The target was protein N-terminal glutamine amidohydrolase from sand flies (Phlebotominae): MTQDFILFPKIGECSYVSCYCEENVWKLCEQVKKNNPGELPKCYSVFVSNAGRTVPLWRQKAGRGDDKVVIWDYHVFFMHCVGPNRCLVYDLDTTLPFPTYFHKYVTETFRSDLALRPEHH

The starting design was an 85-residue minibinder: MNANLSPEESEARMRRAIERYREAGYEVLRPELDDDGRGRLRIVFIRLDPDEPNPYEPYLEMPDGSVYDNRGRYVGQAEEVRRLR

This is the structural model for those sequences.
Amino acid sequence: MTQDFILFPKIGECSYVSCYCEENVWKLCEQVKKNNPGELPKCYSVFVSNAGRTVPLWRQKAGRGDDKVVIWDYHVFFMHCVGPNRCLVYDLDTTLPFPTYFHKYVTETFRSDLALRPEHH
Amino acid sequence: MNANLSPEESEARMRRAIERYREAGYEVLRPELDDDGRGRLRIVFIRLDPDEPNPYEPYLEMPDGSVYDNRGRYVGQAEEVRRLR
Repeated sequence: MTQDFILFPKIGECSYVSCYCEENVWKLCEQVKKNNPGELPKCYSVFVSNAGRTVPLWRQKAGRGDDKVVIWDYHVFFMHCVGPNRCLVYDLDTTLPFPTYFHKYVTETFRSDLALRPEHH
Repeated sequence: MNANLSPEESEARMRRAIERYREAGYEVLRPELDDDGRGRLRIVFIRLDPDEPNPYEPYLEMPDGSVYDNRGRYVGQAEEVRRLR
């Protein structure tokens, strides 16, 4: 991981407002445009939702209990692809490292067996 | 990020947020379907520089093995997508 280019090496220099993920990610995009425009072709903003607008997310700062889970209507995260199948996720709302490799981020955040089975009552 | 909104209100808010990216000149990649027929996740990728070739074509591999392309379309299970060597 230490060999990859790190767009935001100091999390404290990123704009952050709790529970405001879309604006936080927007500001990360603006930072890349200003500070590292050559990396923009490798960058993505990613919106995740479901039909019920009840997306369970684990490892969240706002999460409660042992699972640190929250339910959001949708979530937005920033992704920087530094190589084939090597994408770094920058998510200011997670308790995971900043950044986290994509496969670990997805596995820990969306918990396939439980999180992807919506409870619609 | 608000579980208190109706699905319609949440969709409208998300659409406005995505439109902000388009108005700024970013390329919004949307799936041709609202979901992959599994009723789990809908994913919208937004490319931050559409004027340059994408040297990495990232795709989303979910923990259940499902794979989505960089437009959010379901393309198969990981073992089927990977060429075994």

The binder's first helix lay across target W26, F47 and Y74, with arginines reaching target E23 and D73. Its second strand paired with the target backbone between C43 and S49, and the following loop and strand extended over target Y44, C81 to P84, and F102. All structures and binding effects described here came from computation rather than experiment. Each step was compared with the baseline, the best design up to that point.

The first step combined M1Y and E11D, and the predicted effect was neutral. At the binder's N-terminus, tyrosine kept target C19 and W72 but traded C21 and D93 for a backbone hydrogen bond to E22. In the helix, the shorter acid preserved the salt bridge to target R53. Neither swap was kept.

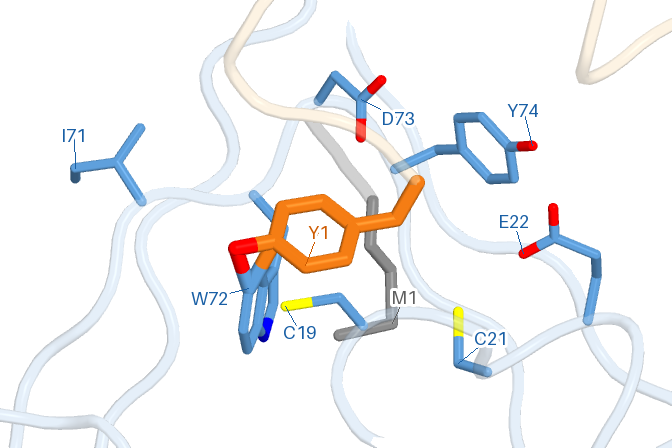
M1Y, with the old side chain gray, the new one orange, and target residues including C19, E22 and W72 blue. Throughout, dashed lines are the polar contacts of just the one model drawn; some don't hold up in repeat predictions, and the text doesn't count them.

With L5A, I18A, R20E and P58G, the modelled interaction got weaker. On the helix, alanine 18 no longer reached target F47, and reversing the charge at 20 removed the salt bridge to E23. Glycine 58 gave up the loop's packing against target Y44, M79 and C81, and the binder shifted. Any of these losses could have contributed.

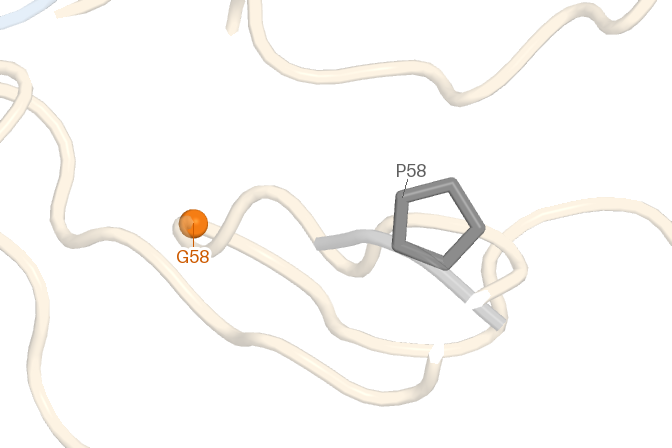
P58G, with the old binder overlaid on the new pose and no target residue near enough to draw.

R42N, V44R, Y56P and L60D had a negative predicted effect. Binder positions 42 and 44 retained their backbone pairing, and aspartate 60 gained hydrogen bonds to the target backbone at C87 and H103. Proline 56, however, kept only P84 of the target stretch that tyrosine had covered. The pose moved, and the new bonds apparently did not compensate.

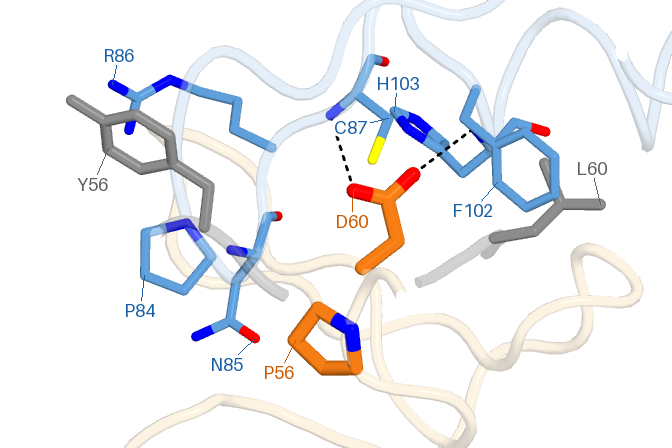
L60D and Y56P near target P84, C87, F102 and H103, with the old binder overlaid on the new pose.

Swapping in R47V and N54H left the modelled interaction about the same. Valine rested against target Y44 as the strand's arginine had, suggesting that the charge was dispensable. Histidine maintained the loop's hydrogen bond to target Y44 and added one to the P41 backbone, without evident benefit.

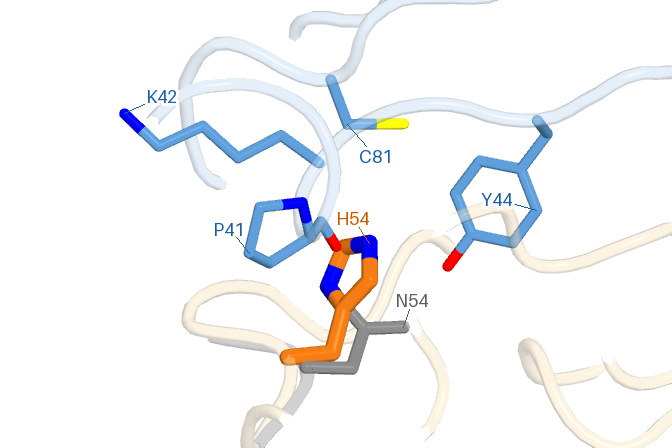
N54H beside target P41, K42, Y44 and C81.

For N54M with Y56W, the predicted effect was again neutral. Methionine could not maintain the hydrogen bond to target Y44, while tryptophan covered target C81 to P84 much as tyrosine had. That surface seemed to accept either aromatic ring.

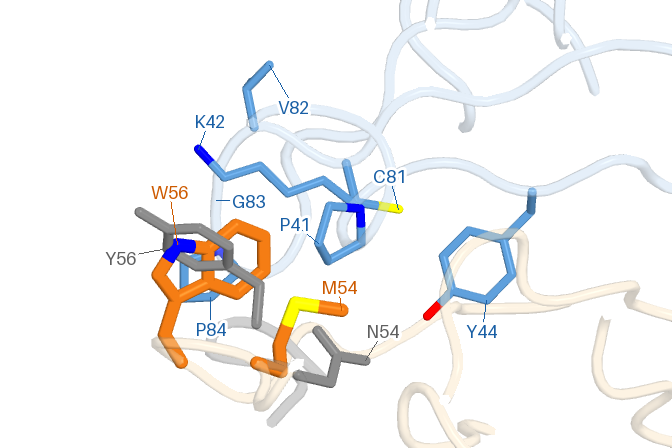
Y56W and N54M near target Y44 and C81 to P84, with the old binder overlaid on the new pose.

A3P, R20L, Y26L and P53F together weakened the modelled interaction. Binder positions 3 and 53 remained peripheral, so the leucines were the likelier cause. Leucine 20 lost the salt bridge to target E23 and only grazed W26, while leucine 26 lost the tyrosine's hold on target W26 and K33.

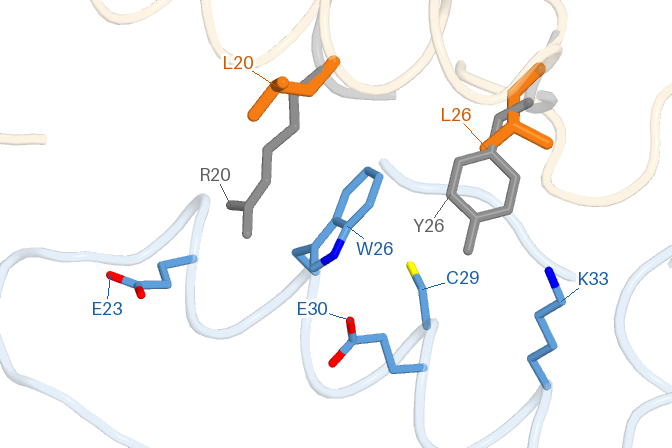
Y26L and R20L with target E23, W26 and K33.

Next came A17N, Y26M, I46M and N54I, whose predicted effect was strongly negative. The original residues had touched target E22, W26, K33, Y44, S45 and F47, so helix, strand and loop contacts were all altered at once. The variant could not be placed reliably on the target, leaving no new contacts to interpret.

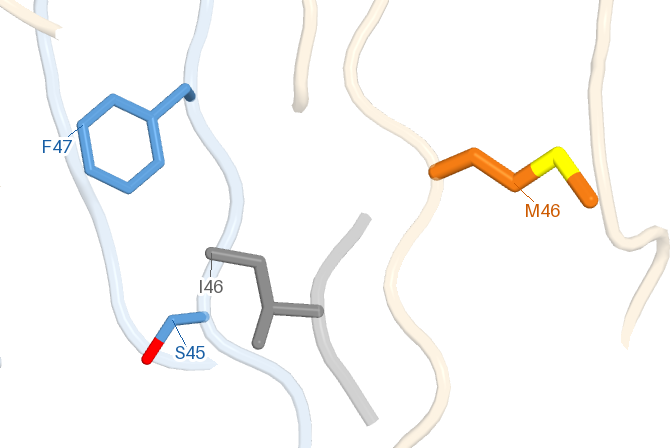
I46M near target S45 and F47, with the variant overlaid on the earlier design's pose.

Paired with I43M, A17N made no appreciable difference to the modelled interaction. Asparagine kept alanine's contacts with target E22 and F47 and added a hydrogen bond to Y74. Methionine reached from the strand onto target V46 and V48, where isoleucine had made little contact. A17N alone therefore seemed an unlikely explanation for the previous step.

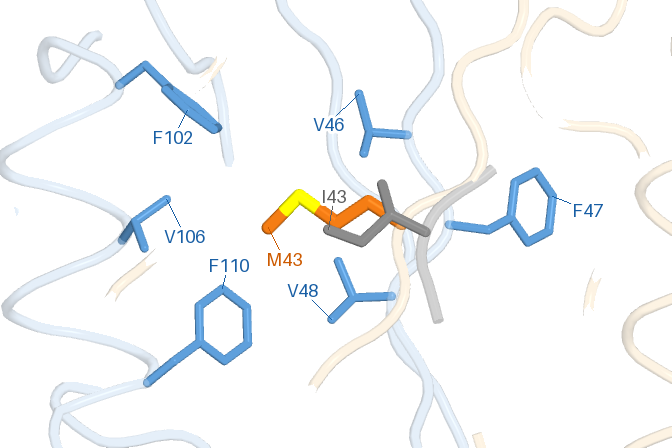
I43M among target V46, F47, V48 and F102.

The modelled interaction got stronger with M1P and L41P, and this design became the baseline. Proline 1 had no stable contact in this model, whereas methionine had touched target C19, C21, W72 and D93. Proline 41 only skimmed target V48, against which leucine had packed. Binder P58 gained target C87, but the contacts hardly explained the improvement. Proline restricts the backbone, so stiffer loops were one possibility.

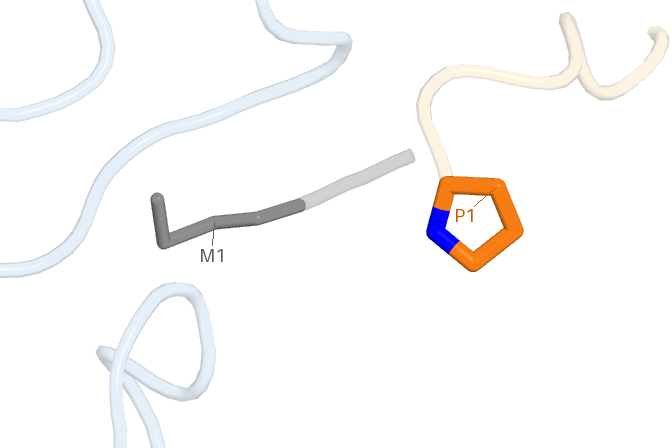
M1P, with the old binder overlaid on the new pose and no target residue within drawing distance.

On that baseline, Y56L and M62Y gave a negative predicted effect. Leucine still lay along target C81 to P84 but lost K42. In the third strand, tyrosine abandoned methionine's contacts with target V106 and F110, perhaps because a rigid ring fitted that hydrophobic patch less readily than a flexible chain.

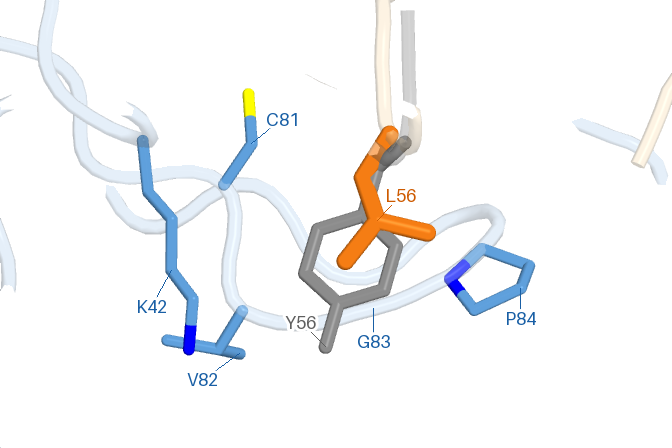
Y56L beside target K42 and C81 to P84.

P41M, F45M, L48Q and M62F left the modelled interaction essentially unchanged. Methionine 41 was marginal, like the proline before it. The other new side chains had no lasting contact, giving up target Y44 and V46, the pocket around C29, L40 and F78, and the V106 and F110 patch. The binder shifted, and its Y21 found new hydrogen bonds to the target backbone. Whether that offset so many losses was unclear, and the baseline stayed.

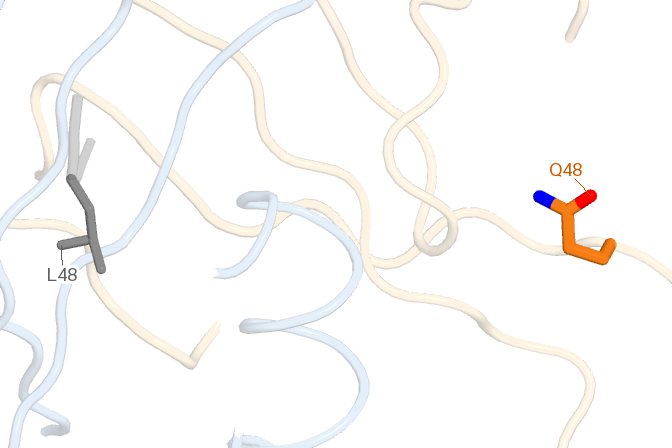
L48Q, with the old binder overlaid on the new pose and no target residue close enough to show.

The predicted effect of I18L, I46V, P58Q and D64H was positive, and all were carried forward. Leucine 18 and valine 46 preserved the packing on target F47, and position 64 stayed off the interface. Glutamine 58 gave up target Y44 but hydrogen-bonded to the backbone of G83, N85 and R86, which proline's side chain cannot do. The backbones of binder E57 and Y59 also engaged target N85. This network was the most plausible source of the gain, although P58Q was never tested alone.

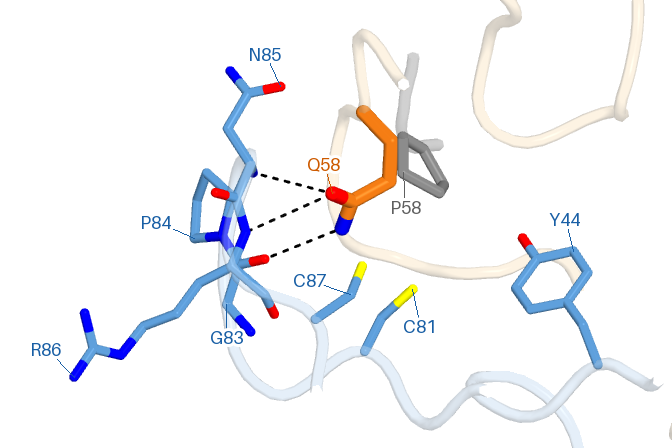
P58Q with target C81, G83, N85, R86 and C87.

Y21N with R38P made the modelled interaction much weaker. Asparagine kept the hydrogen bond to target S45 but lost the ring's packing against W26 and F47. The pose shifted, and binder R13 lost its salt bridge to target D73. Position 38 made no stable contact in either form, which pointed toward the missing tyrosine.

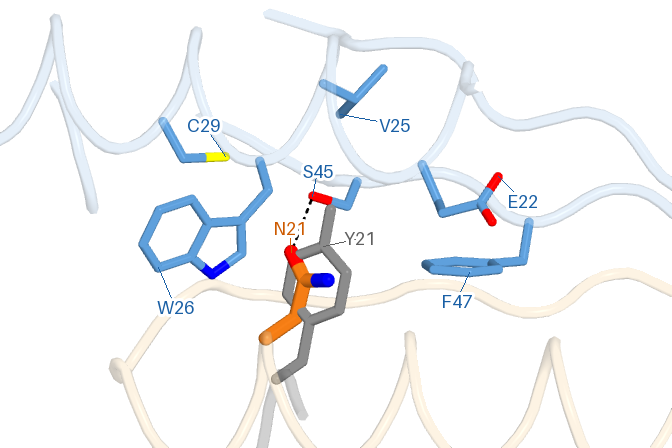
Y21N among target W26, S45 and F47.

Y21Q and R38E also had a large negative predicted effect. Glutamine reached target W26 and F47 and bonded to S45, while position 38 remained out of contact. Even so, binder R13 let go of target D73 and Y74. An amide probably could not seat the helix as the broad aromatic ring had.

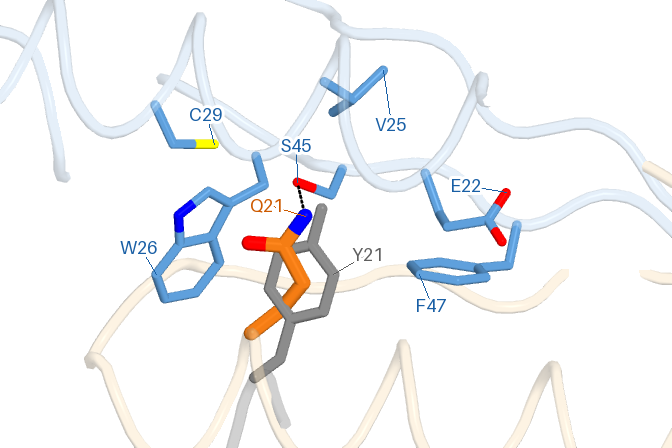
Y21Q with target V25, W26, S45 and F47.

When R20E was combined with F45A, the modelled interaction weakened sharply. Glutamate removed the salt bridge to target E23, offering an acid where a base had been, and alanine scarcely reached target Y44 and V46, which phenylalanine had covered. Binder R13 again disengaged. The two swaps could not be separated, although the F45 contacts had been lost once before without a net penalty.

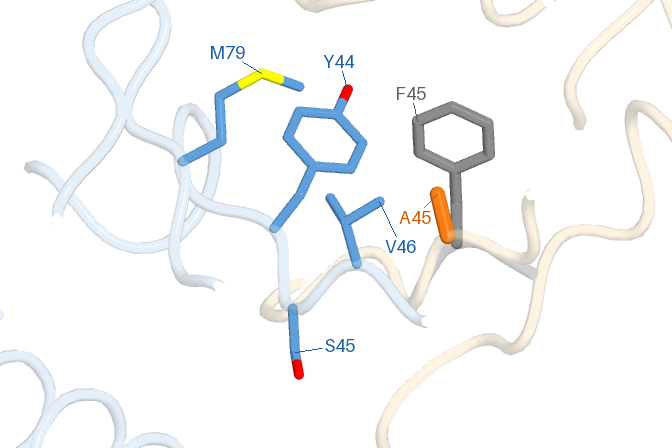
F45A beside target Y44, S45, V46 and M79.

For P1M, Y21M, V46P and L48Y, the predicted effect was strongly negative. Methionine 1 retained the terminal packing, and methionine 21 lay against target W26 and F47 without bonding to S45. Proline 46, which lacks a backbone NH, lost the strand pairing with target S45, and tyrosine 48 lost both leucine's pocket and its pairing with target C43. The binder shifted, plausibly because helix and strand were disturbed together.

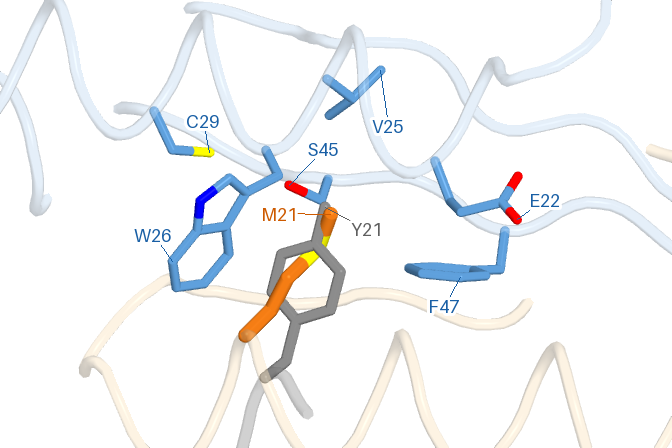
Y21M among target V25, W26, S45 and F47.

A much weaker modelled interaction followed P1S, S10Y, P55V and N70Q. Serine 1 exchanged some packing for backbone bonds to target C19 and D73, and tyrosine 10 added contact with target Y74. But the pose moved, binder R13 lost its bridge to target D73, and loop positions 55 and 70 released target K42 and Y44. The extra bulk at 10 may have displaced the helix.

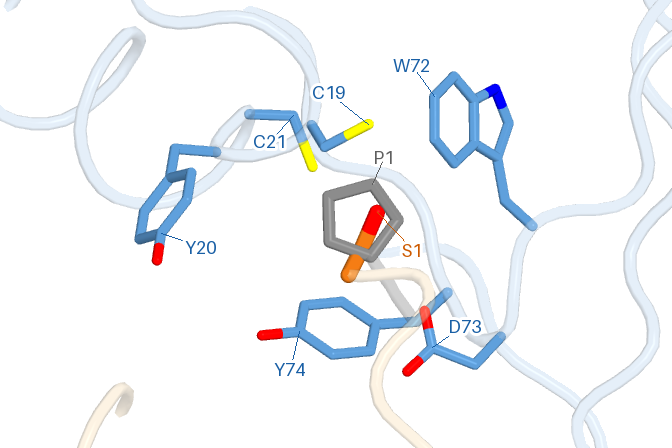
P1S near target C19, C21, W72 and D73.

L5N, Y26M, P55I and E61T produced a large negative predicted effect. Asparagine 5 gained a hydrogen bond to target D73, while binder R13 lost its salt bridge there. Methionine 26 came away from target W26 and K33, isoleucine 55 left target K42, and position 61 stayed marginal. Every variant lacking binder Y26 had fared worse, suggesting that its ring mattered.

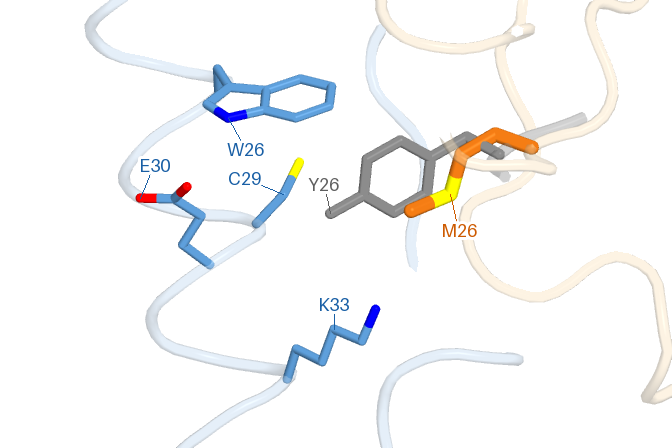
Y26M with target W26, C29, E30 and K33.

With R38P and L60F, the modelled interaction held about level, and the baseline was retained. Phenylalanine added target Y44, C81 and C87 to leucine's contacts with M79 and F102, without a net gain. Proline 38 again made no stable contact, and its tolerance here supported Y21N as the cause of the earlier loss.

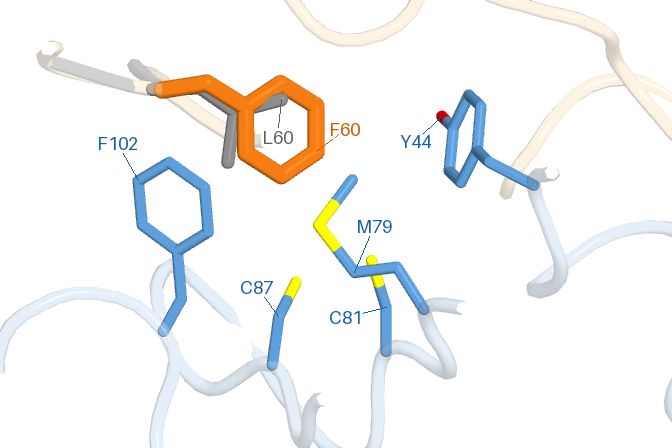
L60F among target Y44, M79, C81, C87 and F102.

The best design thus carried M1P, I18L, L41P, I46V, P58Q and D64H. Its interface was confidently predicted, and its modelled interaction was much stronger than that of the start.

Its sequence was: PNANLSPEESEARMRRALERYREAGYEVLRPELDDDGRGRPRIVFVRLDPDEPNPYEQYLEMPHGSVYDNRGRYVGQAEEVRRLR

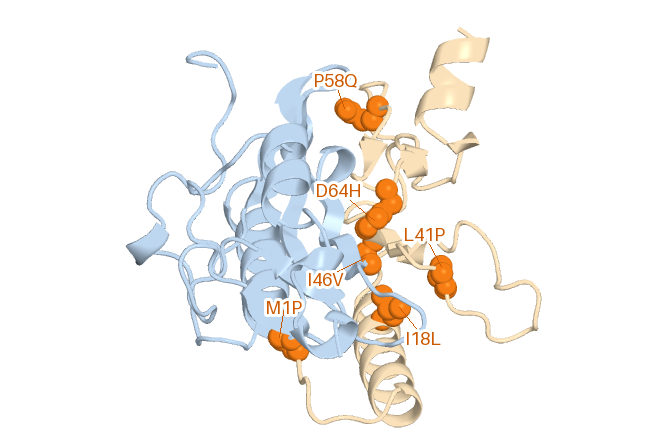
The whole final complex, with the target pale blue, the binder pale orange, and side chains that differ from the start as orange spheres.

Overall, the predictions favored a binder that surrounded target W26 and F47, with tyrosines at 21 and 26 and hydrophobic side chains at 14 and 18. Binder Y21 supplied both aromatic packing and a hydrogen bond to target S45. Arginines at 13 and 20 suited the target's acidic E22, E23 and D73, and loss of the bridge from binder R13 to target D73 accompanied most of the large setbacks. The favored design also kept backbone pairing through binder 42, 44, 46 and 48, an aromatic ring at 56, glutamine at 58 facing the target's G83 to R86 loop, and hydrophobic residues at 60 and 62 near target F102.

Because swaps always came in groups, these preferences remained inferences. The predictions argued against replacing either tyrosine near target W26, removing the positive charge at 20, crowding position 10, or putting proline in the paired strand, although prolines suited loop positions 1 and 41. Extra contacts alone often brought no predicted gain, and both improvements left the helix's main contacts and the strand pairing intact.